# Side-chain swaps in a minibinder for a clostridial Coat F protein

The target was a Coat F domain-containing protein from Clostridia: MPLTQAELMQLRENLSSELLMIQKCGVYAAQCTDPQLKQLFSSLQQAHQRHYNTLMRHLGGQQLM

The starting design was an 88-residue minibinder: SQEETVDRIMAHLRRRVALALQAKSEEEIEAIVNRPDGDDEAFQRFMKMNRDAVREALKLVLRKGAPAVPEVLRMYRKMAEDAVADMQ

This is the structural model for those sequences.
């Protein structure tokens, strides 16, 4: 079933948020001196990357329509 | 000013760090993370983007206690500064 315009806009907004968090978490990990805090930000970056990839698959399905 | 907005965001975050120092479980951390954001629009916008990062840093405070606090607060300030700059 195709996404409504509102659903597509929400998907694009969520993609933009995930991309920003990927970038920010990478910078924060680099700026930490505590190794555990570095790993937490790196793990958050990876989680946001996975969320971004999932959302991109949904958007890619929309483009085929 | 941007500095005043950052200071307000930091006041909210310092209160959550203080609560996390008293917490005894990750369930209590989750409750702290999900405290109502109140009517401070800047803090609402900050938490919309940063709640997961705040959660993980508060879990570190739970695990390590007071020694974690200085760097957690330093990182929270950088996050608040970034969020306020993005609001421009």

The site comprised two helical stretches of the target, Ser17 to Gln31 and Gln36 to Leu44, joined by a loop carrying Cys32, Thr33 and Asp34. The binder met it with helices 3 and 4. Nothing here was measured: every structure and binding effect was a computational prediction. Each variant was compared with the template, the best design up to that point.

## 1. Position 78

The way I read the prediction, isoleucine in place of the binder's Lys78 was a non-event for binding. This helix 4 residue traded packing against the target's Gln31 for packing against Tyr28, while the binder's Glu71 lost touch with Leu37. The changes may have cancelled out. The template stayed.

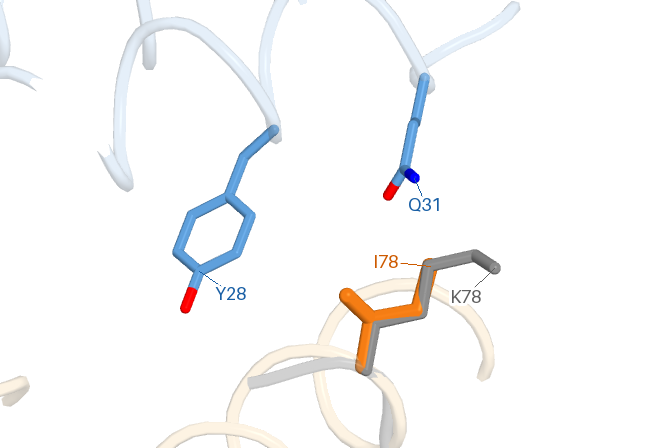
Isoleucine (orange) in place of Lys78 (gray), with the target's Tyr28 and Gln31 (blue). The close-ups each come from a single predicted structure, whose polar contacts are dashed; the text follows the consensus of the predictions, so the two can differ.

## 2. Positions 56, 64 and 71

The variant with glutamine in place of Glu56 and methionines in place of Lys64 and Glu71 looked, as modeled, like a far worse binder. It had no reliable placement on the target. In the template, Glu56 had rested on the target's Leu40 and Leu44, Lys64 had formed a salt bridge with Asp34, and Glu71 had hydrogen-bonded to the loop. These losses could not be separated here.

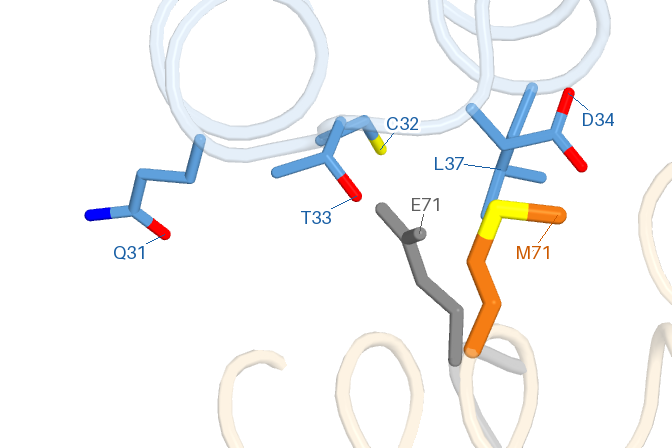
Methionine in place of Glu71, laid onto the earlier pose beside target residues Gln31 to Asp34 and Leu37.

## 3. Position 71

With only methionine in place of Glu71, the predicted grip was far looser than the template's, and the pose uncertain. From helix 4, the glutamate had hydrogen-bonded to the target's Thr33 side chain and the backbone of Thr33 and Asp34. Methionine has similar reach but no carboxylate, so it probably could not hold that loop.

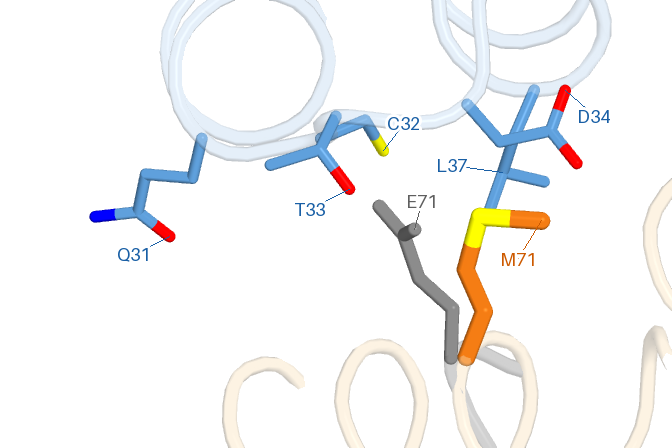
Methionine in place of Glu71, overlaid on the earlier pose near the target's Cys32, Thr33 and Asp34.

## 4. Positions 60, 72 and 82

The modeling suggested that tryptophan in place of Leu60, methionine in place of Val72 and tyrosine in place of Asp82 greatly loosened binding. No dependable pose emerged. Leu60 had nestled against the target's Gln36, Leu37 and Leu40, Val72 had grazed Leu37, and Asp82 had hydrogen-bonded to Tyr28. Every swap added bulk, so crowding was plausible.

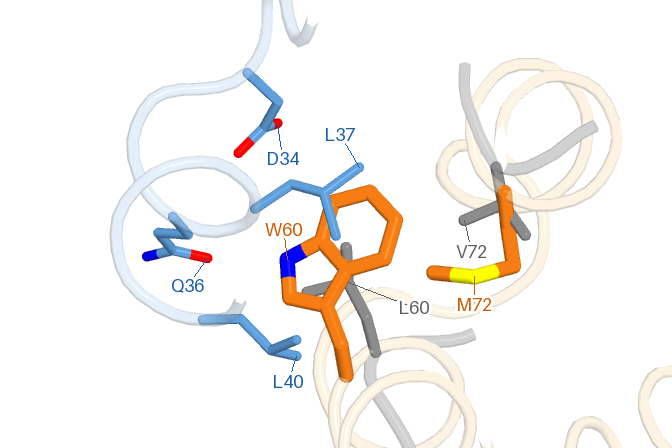
Tryptophan in place of Leu60 and methionine in place of Val72, with the target's Asp34, Gln36, Leu37 and Leu40.

## 5. Position 57

Here glutamate in place of Ala57 sharply lowered predicted binding, leaving the pose unresolved. The alanine, on helix 3, had only brushed the target's Leu37. Burying a charge beside such a hydrophobic residue was likely costly.

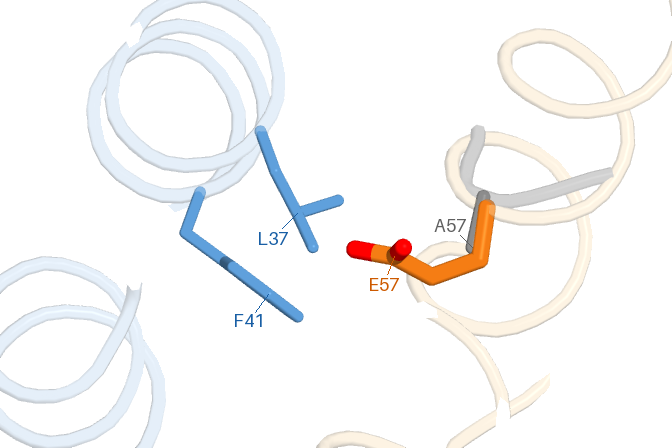
Glutamate in place of Ala57, laid onto the earlier pose by the target's Leu37 and Phe41.

## 6. Positions 60, 82 and 86

As I read the prediction, valine in place of Leu60, serine in place of Asp82 and isoleucine in place of Asp86 were a heavy loss for binding. The model could not place this variant with confidence. It shortened a packing residue and removed the carboxylates that had engaged the target's Tyr28 and Lys24. Any of these could have mattered.

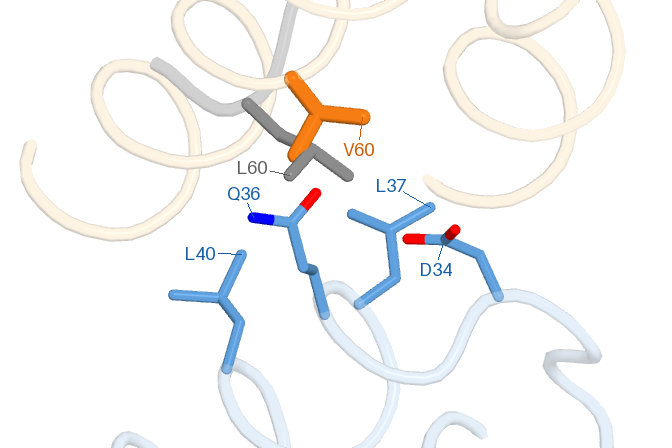
Valine in place of Leu60, with the target's Asp34, Gln36, Leu37 and Leu40.

## 7. Position 79

The variant with isoleucine in place of Met79 looked like a much worse binder in the prediction, with no trustworthy pose. The methionine had reached from helix 4 to the target's Tyr28 and Phe41. Isoleucine is also hydrophobic, but its shorter, branched shape may have fitted those rings poorly.

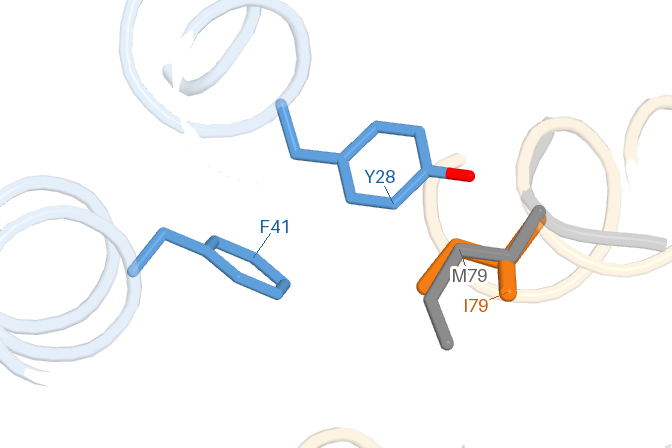
Isoleucine in place of Met79, with the target's Tyr28 and Phe41.

## 8. Position 41

With aspartate in place of the binder's Glu41, the computed grip was tighter than before. Neither side chain, on helix 3, made steady contact with the target. Elsewhere, the binder's Glu71 now lay near the target's like-charged Asp34, hardly an advantage, so the contacts did not explain the gain. This variant became the template.

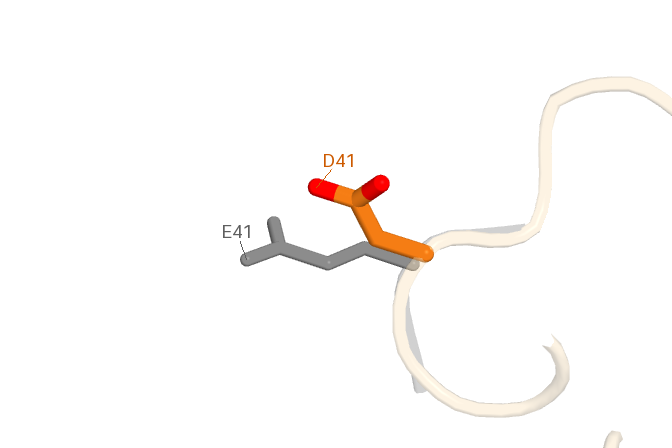
Aspartate in place of Glu41, with no target residue close enough to draw.

## 9. Position 71

The modeling suggested that aspartate in place of Glu71 greatly loosened binding, and it found no convincing pose. The charge remained, but the side chain was one carbon shorter. Taken with the methionine result, this implied that the target's loop needed both the carboxylate and the length to deliver it.

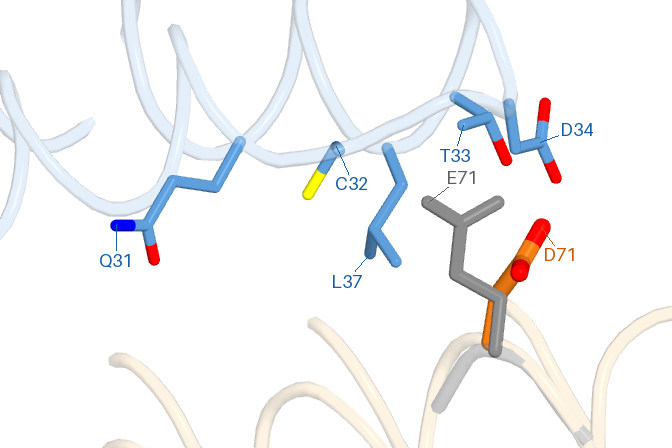
Aspartate in place of Glu71, with target residues Gln31 to Asp34 and Leu37.

## 10. Positions 53, 72 and 86

Here valine in place of Ala53, histidine in place of Val72 and asparagine in place of Asp86 steeply lowered predicted binding. Glancing contacts became real packing, Val53 against the target's Phe41 and Leu44, and His72 against Leu37. Asn86, however, gave up the salt bridge to Lys24 and merely skimmed Leu20. That loss, or a polar histidine against leucine, may have outweighed the added packing.

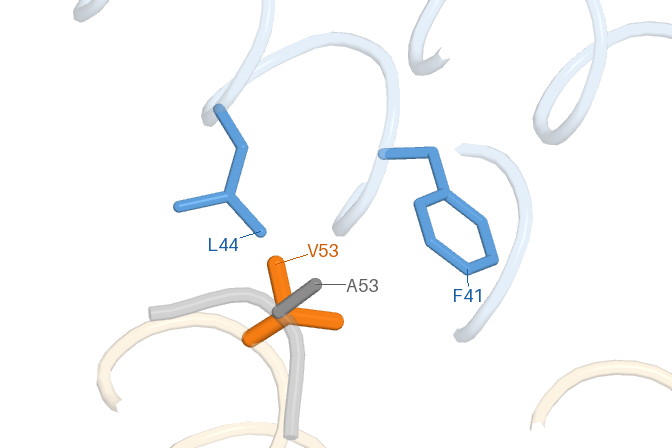
Valine in place of Ala53, with the target's Phe41 and Leu44.

## 11. Position 60

To my eye, phenylalanine in place of Leu60 was a predicted gain for binding. In the template, this helix 3 leucine had touched the target's Gln36 and Leu37. The ring kept those contacts and also reached Asp34 and Leu40, apparently covering the patch more fully. Phe60 joined Asp41 in the template.

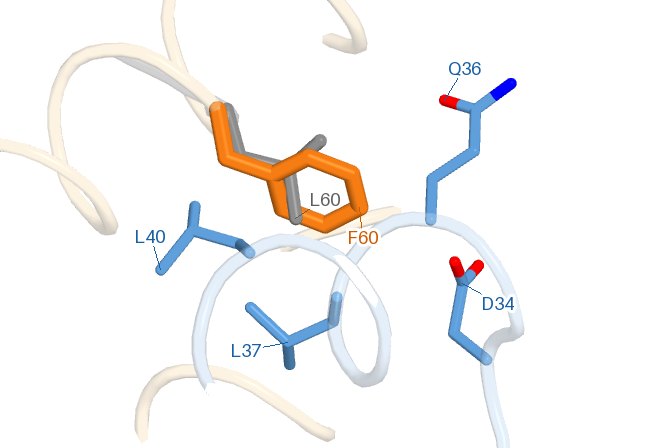
Phenylalanine in place of Leu60, with the target's Asp34, Gln36, Leu37 and Leu40.

## 12. Positions 53, 56 and 60

The variant with valine in place of Ala53 and tyrosines in place of Glu56 and Phe60 looked, computationally, like a far worse binder. Val53 again met the target's Phe41 and Leu44, and Tyr56 covered Leu40 as well as Leu44. Tyr60 hydrogen-bonded to Asp34 but left Gln36, and the binder's Lys64 lost its salt bridge to Asp34. The new hydroxyl may have displaced the lysine, though no swap was isolated.

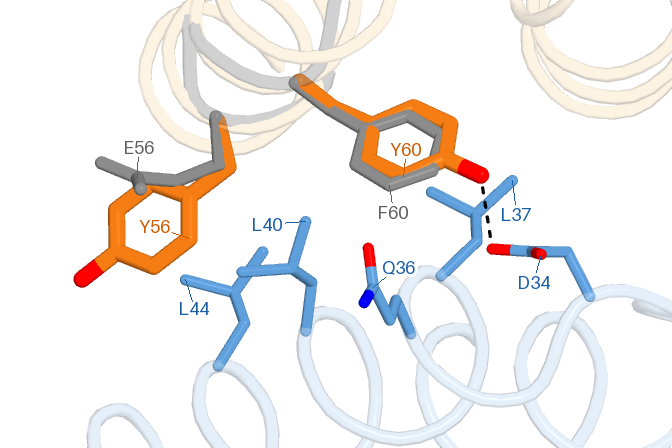
Tyrosines in place of Phe60 and Glu56, with the target's Asp34, Gln36, Leu37, Leu40 and Leu44.

## 13. Position 64

With leucine in place of Lys64, the modeled grip was far looser than before. The salt bridge from helix 3 to the target's Asp34 gave way to a faint touch on Gln36. A positive charge probably helped here, especially with the binder's acidic Glu71 on the same loop.

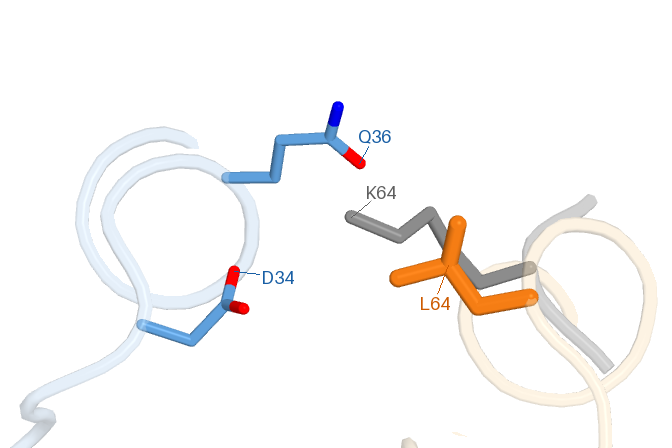
Leucine in place of Lys64, with the target's Asp34 and Gln36.

## 14. Positions 36, 57 and 62

The modeled complex suggested that aspartate in place of Pro36, isoleucine in place of Ala57 and arginine in place of Leu62 tightened binding. Binder positions 36, in a loop, and 62, on helix 3, had no steady target contact before or after. Ile57 packed against the target's Leu40 and Phe41, which alanine had not reached. That hydrophobic fit was a plausible cause, though never tested alone. All three swaps entered the template.

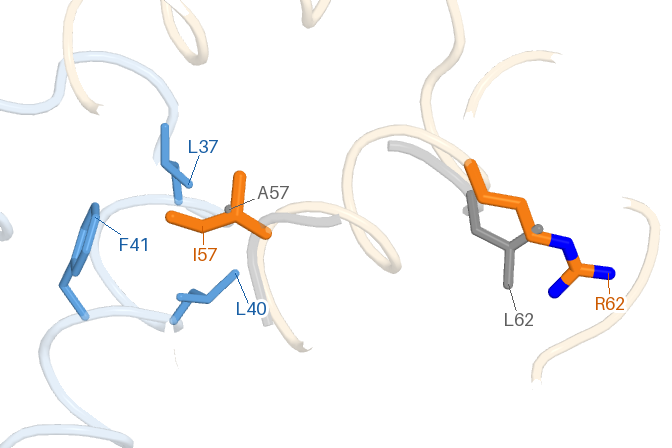
Isoleucine in place of Ala57 and arginine in place of Leu62, with the target's Leu37, Leu40 and Phe41.

## 15. Position 56

Here leucine in place of Glu56 kept predicted binding steady. It retained the glutamate's contact with the target's Leu40 and added Leu44, while the binder's Asp82 settled against Lys24. This helix 3 position seemed to need no charge, yet gained nothing evident from a hydrophobic side chain. The template kept Glu56.

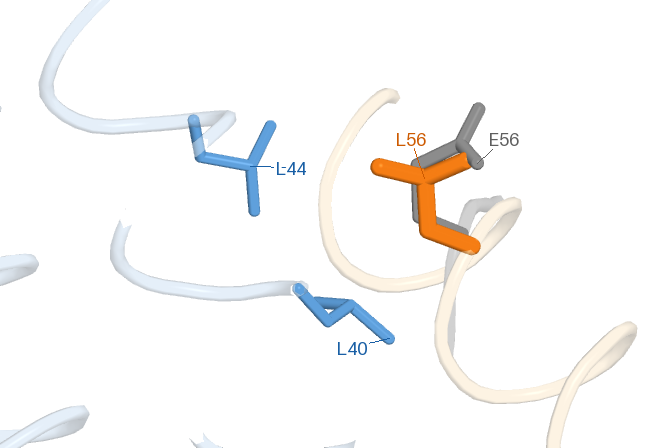
Leucine in place of Glu56, with the target's Leu40 and Leu44.

## 16. Position 60

The way I see the prediction, leucine in place of Phe60 made little difference to binding. It touched the target's Gln36, Leu37 and Leu40, though no longer Asp34. With Ile57 now covering Leu40, the ring's earlier advantage may have become redundant. The template kept Phe60.

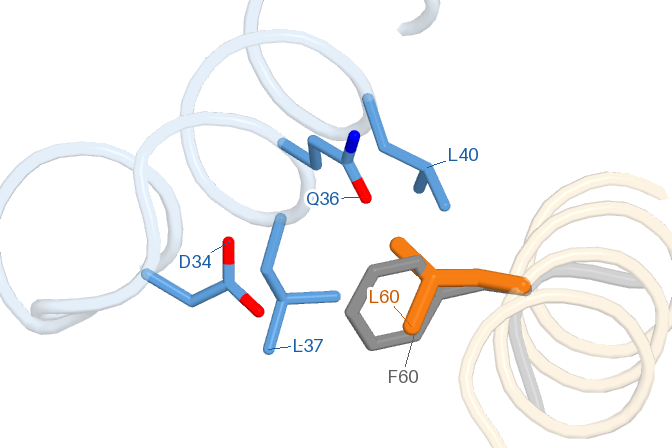
Leucine in place of Phe60, with the target's Asp34, Gln36, Leu37 and Leu40.

## What the predictions favored

The best design was variant 14, carrying Asp36, Asp41, Ile57, Phe60 and Arg62: SQEETVDRIMAHLRRRVALALQAKSEEEIEAIVNRDDGDDDAFQRFMKMNRDAVREILKFVRRKGAPAVPEVLRMYRKMAEDAVADMQ

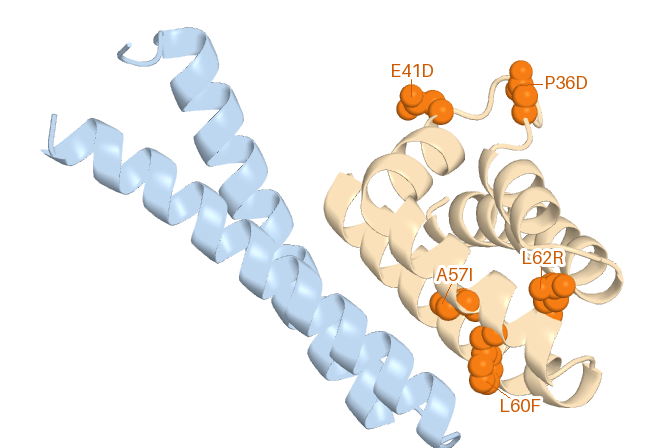
The final complex, with the target pale blue, the binder pale orange and the changed side chains as orange spheres.

Its interface was confidently modeled, and its predicted binding was far better than the starting design's.

The predictions favored hydrophobic side chains over the target's Tyr28, Leu37, Leu40 and Phe41: isoleucine at binder position 57, phenylalanine or leucine at 60, and methionine at 79. The binder's Met75 also lay on Tyr28 and Phe41, and Met49 on Ser17 and Met21, though neither was varied.

Around that patch, they favored polar partners, most clearly a full-length glutamate at 71 for the target's loop. Lysine at 64 was preferred to leucine, although its salt bridge was not among the final model's contacts. The binder's Arg74, Asp82 and Asp86 engaged the target's Gln31 backbone, Tyr28 and Lys24 respectively, but none was tested alone.

They disfavored a negative charge at 57, isoleucine at 79, and any shortening or neutralizing of Glu71. Extra packing did not make up for other losses in the variants that gave up a salt bridge.